A nanobody against a bacterial HicB-like antitoxin

The starting design is a nanobody that rests its CDR2 loop on the strands of a bacterial HicB-like antitoxin domain and runs its CDR3 along a strand edge and the neighbouring helix. The structures and outcomes described here are all computer predictions, with nothing measured at the bench.

Target sequence: MRVATTHRYVVVLKPTVYEDEVGYTVNVPSLPGCISEGDTVEEALDNAKEAIEAYLLSLKDRGLPIPPSDEVVTSLEVALREE

Starting nanobody: QVQLQESGGGLVQAGGSLRLSCAAAGRGEDLNAGGWFRQAPGKEREFVGTMYWRKQRAYYADSVKGRFIISRDNAKNTVYLQMNSLKPEDTAVYYCAADDQKYFTIDGVDYWGQGTQVTVSS

This is the structural model for those sequences.
Amino acid sequence: MRVATTHRYVVVLKPTVYEDEVGYTVNVPSLPGCISEGDTVEEALDNAKEAIEAYLLSLKDRGLPIPPSDEVVTSLEVALREE
Amino acid sequence: QVQLQESGGGLVQAGGSLRLSCAAAGRGEDLNAGGWFRQAPGKEREFVGTMYWRKQRAYYADSVKGRFIISRDNAKNTVYLQMNSLKPEDTAVYYCAADDQKYFTIDGVDYWGQGTQVTVSS
């Protein structure tokens, strides 16, 4: 086996603050049930990467298709005119 | 070792409600997340919802969002699935799942229950 196929997925990172604890949860919209958490952004994204890898390997092992990520997320800057 | 036991399944009419329970026995106190999956006959087991206890955030499958609610009773080490506005399409064996890791996927689940049948008649 040589180079693995690269798969890209949009992840949604959500900060949480509860009883003085700060953290993050991550979900992957194209992969239902692929969910992770972390105490920092970096940890949460690292855990999300591991979760995605495990999710995709499971699909492959079960002979199920790999869902494509067809979502595009971007940002727009809007200037609000002041009268 | 943790053993999960579901209860509360049964037959219910469409539009009705059921509450499933999942009791953890053994060393269940260190679990980080709990959730629910379901499997209809001839179909793959599918995600229903999960909740991270320390982060206080739940995620649900689109097909059940707004109708199902996950909660926990920490004193009894029990996870609940409140199912409202049930449809015949919700008929399945429901499995509770628990994990002590920082991510929750079907392949990453550490502990599974035995399943409880939910049947929704029209």

Numbering runs sequentially along each chain, without an antibody scheme. The backbones of nanobody K102 and F104 hydrogen-bond to those of target E37 and I35, while nanobody K55 and K102 reach an acidic patch formed by target E37, D39 and E43. Mutations always refer to the nanobody, and each step is compared with the working design, the best one so far.

The first step tries Y52->K, R57->F, Y103->I and T105->M. Y52 lies along target I35 to E37, R57 hydrogen-bonds to target P15 and T25, and Y103 and T105 lean on the helix around target A51. The variant ranks far lower, and the model cannot place it reliably. Putting a charge beside target I35 may be costly, though any of the mutations could contribute.

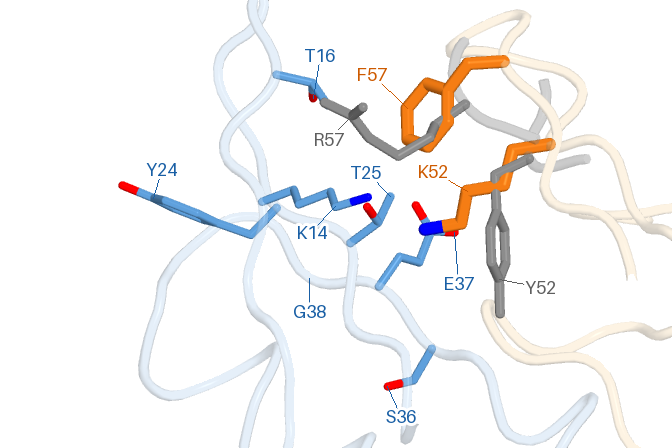
R57->F and Y52->K overlaid on the earlier pose near target K14, T25 and E37, with old side chains gray, new ones orange and target residues blue. These views use one predicted model apiece and draw its polar contacts as dashes; some don't hold up in repeat predictions, and the text doesn't count them.

Next come Y52->F, K55->F and I106->P. Y52 hydrogen-bonds to the backbone of target I35 and S36, K55 pairs with target E37 and D39, and I106 only grazes the helix. This version is predicted to bind more tightly and becomes the working design. F52 keeps the packing, F55 spreads across target T16, E21 to G23 and T25, and P106 meets target G33 and Y55. Nanobody R54 picks up a salt bridge to target E37, so the design probably gains buried surface while still satisfying that acid.

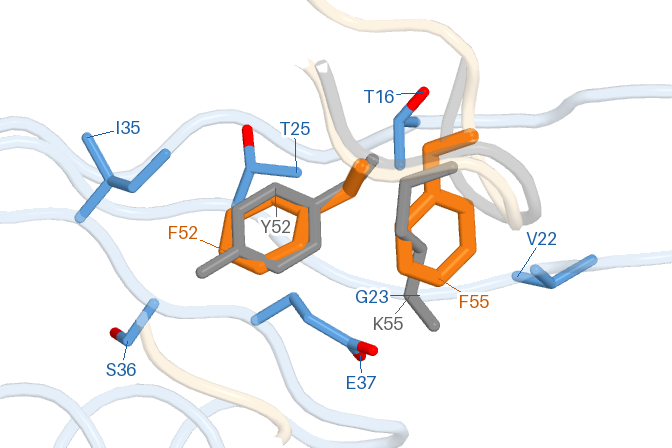
K55->F and Y52->F beside target T16, V22, T25, I35 and E37.

T50->S, F55->D and P106->V alter the residues resting on target I35, the strand face around target T25, and target G33 and Y55, respectively. The result falls far behind in the prediction, with no dependable pose. Aspartate would plausibly be repelled by the nearby target E21 and E37.

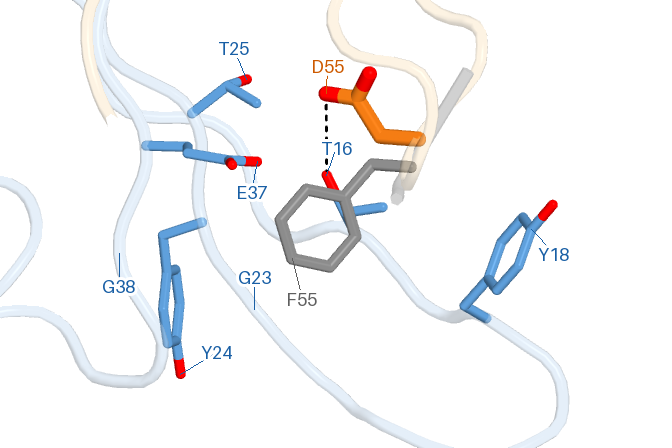
F55->D near target T16, G23, T25 and E37.

The following step combines R54->K, R57->K, K102->R and Y103->W. R54 and K102 pair with the target's acids, R57 bonds to target P15 and T25, and Y103 touches target S36, E50 and A51. It ranks lower. R102 adds a salt bridge to target E37 and W103 covers more helix, but K54 loses E37 and K57 makes no hydrogen bonds. The CDR2 losses may outweigh the CDR3 gains.

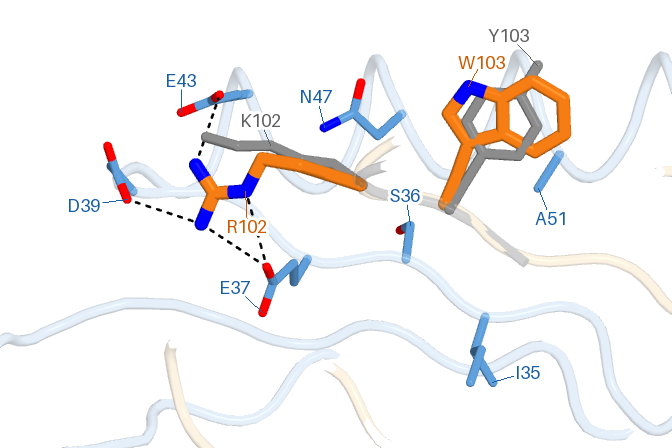
K102->R and Y103->W among target E37, D39, E43, N47 and A51.

With F52->L, R57->Y, Y103->Q and F104->G, the residues in play are F52 and F104 on target I35, R57 on target T25, and Y103 against the helix. Predicted binding is much weaker. L52 keeps its contacts, but Y57 drops the hydrogen bonds, Q103 touches only target A51, and G104 holds target I35 by backbone alone. Lost CDR3 packing is a likely cause.

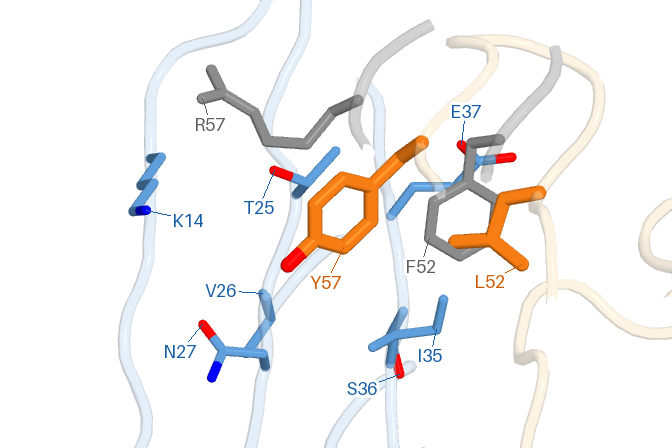
R57->Y and F52->L by target K14, T25, I35 and E37.

K102->Y, F104->W and D107->L replace a lysine paired with target D39 and E43, a ring on target I35, and an aspartate bonded to target S58 and R62. The variant comes out behind in the prediction. L107 packs against target S58, L59 and R62, but the salt bridges at 102 and 107 vanish and W104 no longer packs on I35. Leaving the acidic patch short of partners probably hurts.

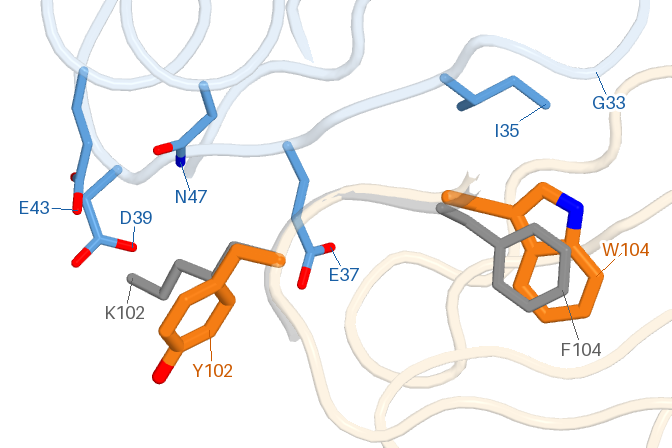
K102->Y and F104->W near target I35, E37, D39 and E43.

Another combination is R54->K, R57->S, K102->R and F104->W. The original residues contact the target's acids (54 and 102), its P15 and T25 (57), and its I35 (104). The ranking is essentially unchanged, and the working design stays. K54 keeps only target D39, S57 hardly reaches the target, and W104 loses its packing, while R102 gains target E37 and G38. That gain may compensate, but the contacts do not really explain why so much loss is tolerated.

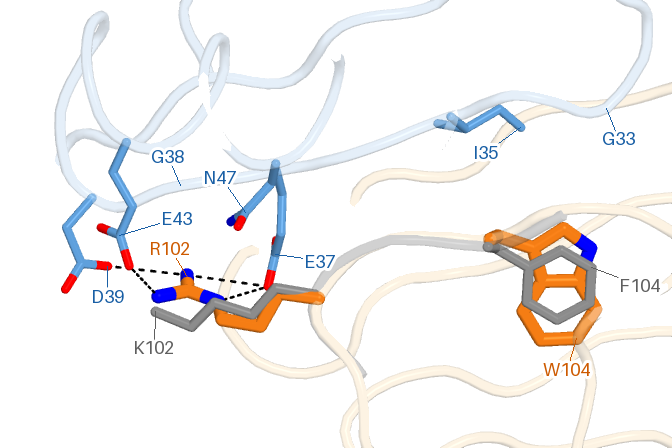
K102->R and F104->W beside target I35, E37, G38, D39 and E43.

Then come N32->A, F52->M, R54->S and P106->E. N32 bonds to target E37, F52 lies on the strand edge, R54 bridges target E21, E37 and D39, and P106 touches target G33 and Y55. This design is predicted to bind more weakly. M52 preserves the packing, but A32 loses its bond and S54 offers just a hydrogen bond to E37. E106 pairs with target R62, apparently too little to replace the proline's packing and the arginine's charge.

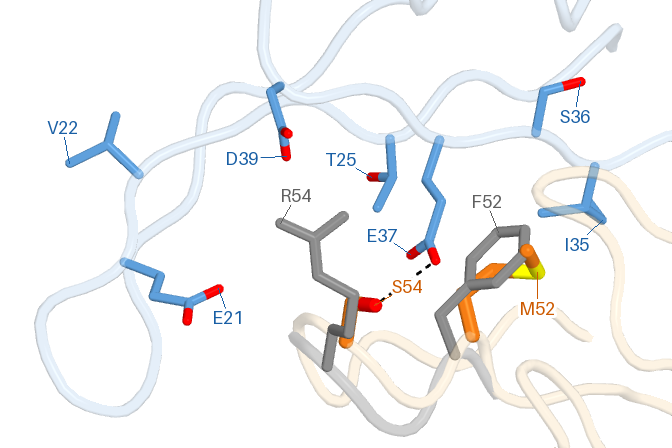
F52->M and R54->S near target E21, I35, E37 and D39.

N32->Q, F52->I, Y103->W and F104->L change the hydrogen-bond partner of target E37, the rings on target I35, and the tyrosine by target E50 and A51. The variant ranks higher and is carried forward. Q32 gives up the bond, L104 keeps hold of I35, I52 adds target T25, and W103 extends to target N47 and A54. Broader helix coverage may help, although the same tryptophan appeared earlier in a lower-ranked variant.

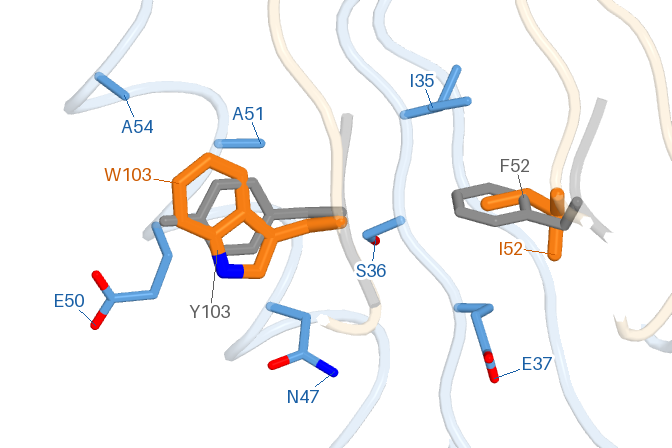
Y103->W and F52->I against target I35, S36, N47, A51 and A54.

R54->P, F55->G and Y59->L all fall in CDR2, where R54 engages the target's acids, F55 covers its strand face, and Y59 contacts target T25, N27 and I35. The design ranks far lower and has no convincing placement. Stripping charge and packing together, with a proline that may bend the loop, probably leaves little grip.

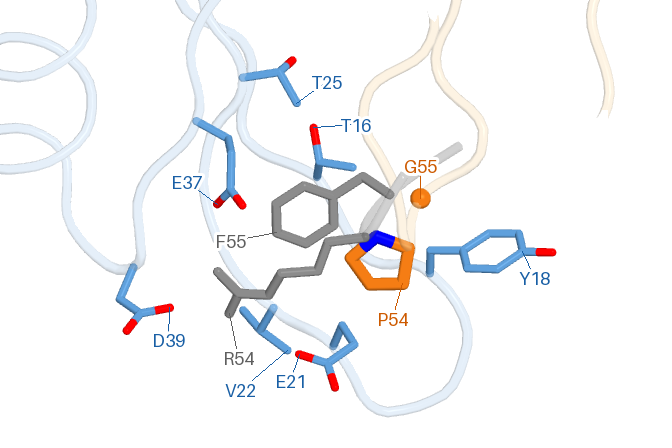
F55->G and R54->P overlaid on the earlier pose near target T16, E21, E37 and D39.

In T50->H, R54->Y and T105->V, T50 only brushes target G33 and I35, R54 holds the acids, and T105 bonds to the backbone of target A51. The prediction puts this variant far behind. H50 gains a bond to G33, but neighbouring nanobody F47 loses target P32 and G33, which suggests crowding. Y54 cannot form salt bridges, and V105 packs on the helix without the hydrogen bond.

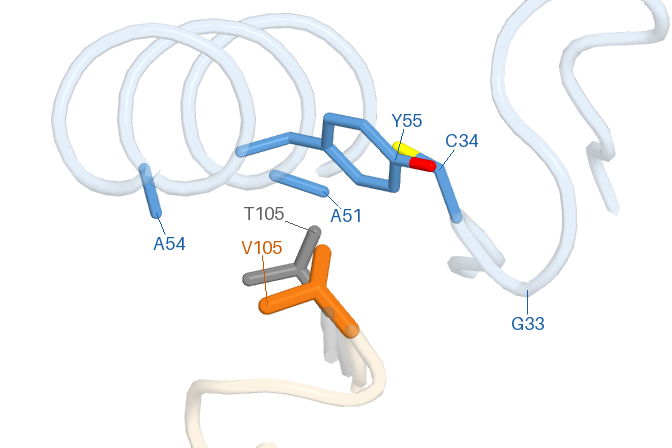
T105->V beside target C34, A51, A54 and Y55.

The next step applies T50->Q, F55->K, P106->R and D107->G. T50 and P106 sit by target G33, F55 covers the strand face, and D107 pairs with target R62. It is predicted to bind far more weakly, and its position is uncertain. Lysine at 55 was compatible with the starting pose, so the other mutations are suspect, perhaps through crowding near G33.

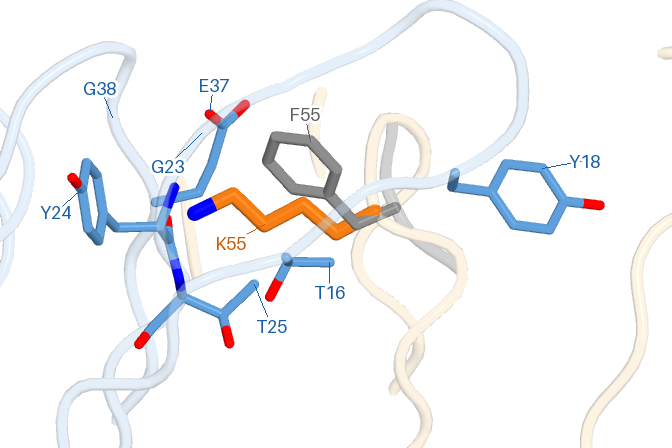
F55->K overlaid on the earlier pose near target T16, G23, T25 and E37.

I52->V, Y59->R and D107->Y follow. I52 and Y59 both contact target T25 and I35, and D107 meets target S58 and R62. This set comes out ahead in the prediction and is kept. V52 and R59 let go of T25 but retain I35, Y107 lies across target Y55, S58, L59 and R62, and nanobody T50 now bonds to the backbone of target G33. The broad ring may be worth more than the salt bridge it replaces; leucine here, in different company, brought no overall gain.

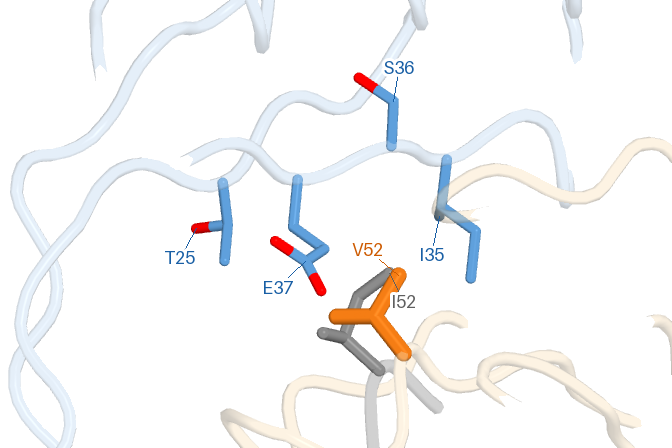
I52->V next to target T25, I35, S36 and E37.

T50->S, R54->Y, W103->S and P106->L act on the residues at target G33 (50 and 106), the acidic patch (54), and the helix from target N47 to A54 (103). The variant ranks much lower, without a trustworthy pose. Losing both the tryptophan's surface and the arginine's charge is a plausible explanation.

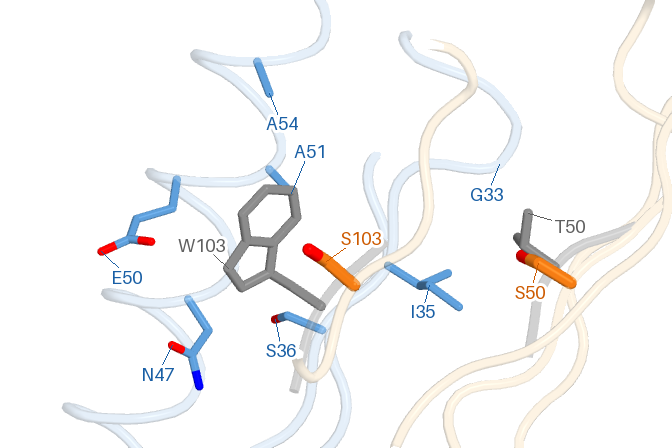
W103->S and T50->S overlaid on the earlier pose near target G33, I35, N47 and A51.

Now the mutations are F55->L, R59->Y, K102->R and T105->N. F55 covers the strand face, R59 rests on target N27 and I35, K102 pairs with target D39 and E43, and T105 touches target A54 and Y55. Predicted binding tightens, and this becomes the working design. L55 reaches target Y24, Y59 hydrogen-bonds to N27, R102 adds a salt bridge to target E37, and N105 bonds to target S58 and the A54 backbone. The new polar contacts probably share the credit.

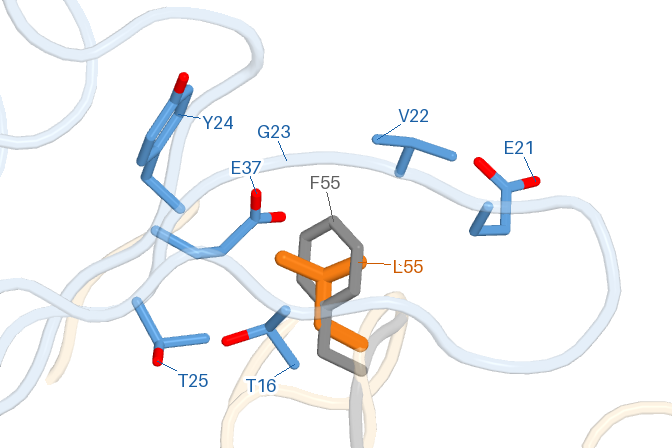
F55->L against target T16, E21, V22, G23, Y24 and T25.

L55->F, Q56->E, Y59->R and R102->Y change residues that touch the target's strand face, Y18, N27 and acidic patch, in that order. The design lands far behind in the prediction, with no settled pose. F55 and R59 both served in an earlier working design, which points toward adding a negative charge and removing a positive one near an acidic surface.

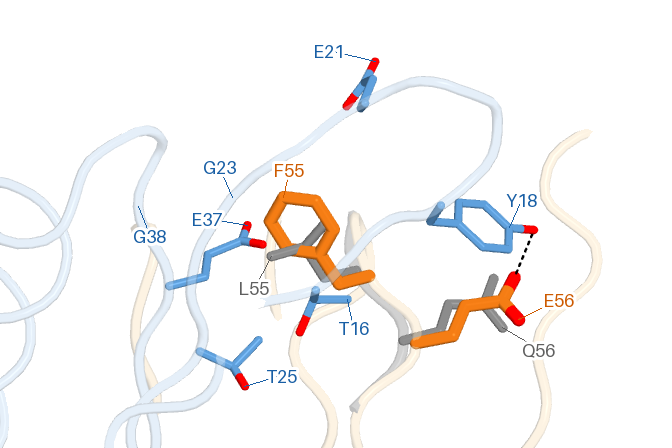
L55->F and Q56->E overlaid on the earlier pose near target T16, Y18, E21 and E37.

Another step tests R54->K, Q56->G, Q101->K and Y107->D. R54 binds the acids and the backbone of target V22 and G38, Q56 bonds to target Y18, Q101 has no lasting contact, and Y107 spans target Y55 to L64. It ranks far lower. K54 loses the target E37 salt bridge and those backbone bonds, G56 scarcely meets Y18, and K101 makes no steady contact either. D107 pairs with target R62 but leaves L59 and L64 uncovered, so the interface seems to loosen at both ends.

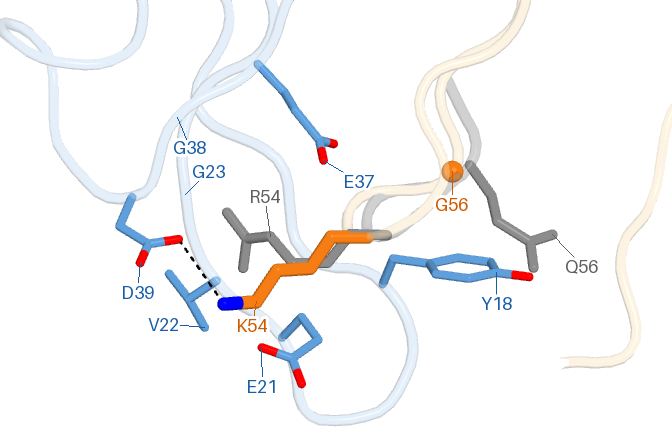
R54->K and Q56->G near target Y18, E21, V22, E37 and D39.

The best design overall comes from the step with F55->L, R59->Y, K102->R and T105->N. It retains Q32, V52, W103, L104, P106 and Y107 from earlier steps, has a confidently modelled interface, and ranks far higher than the start.

Final nanobody: QVQLQESGGGLVQAGGSLRLSCAAAGRGEDLQAGGWFRQAPGKEREFVGTMVWRLQRAYYADSVKGRFIISRDNAKNTVYLQMNSLKPEDTAVYYCAADDQRWLNPYGVDYWGQGTQVTVSS

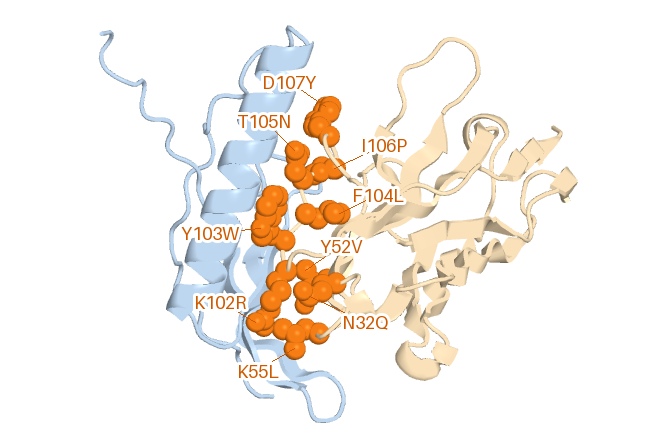
The final complex, with the target pale blue, the nanobody pale orange and side chains that differ from the start as orange spheres.

Because mutations always came in groups, what this target wants has to be inferred from patterns. The predictions favor positive charge at nanobody 54 and 102, preferably arginine, facing target E21, E37, D39 and E43. They favor nonpolar side chains at nanobody 52 and 104 over target I35, with the backbones of 102 and 104 bonded to the strand edge, and leucine or phenylalanine at 55 on the strand face. Along the target's helix they favor large aromatics at nanobody 103 and 107, a hydrogen-bonding residue at 105, and proline at 106. Nanobody Q56, R57 and Y59 add hydrogen bonds, though 57 and 59 look more forgiving.

The predictions argue against acidic residues at nanobody 55 or 56, uncharged ones at 54 or 102, and smaller side chains at 103. Nanobody T50 and P106, both beside target G33, are best left alone, since every variant that replaces either ranks lower.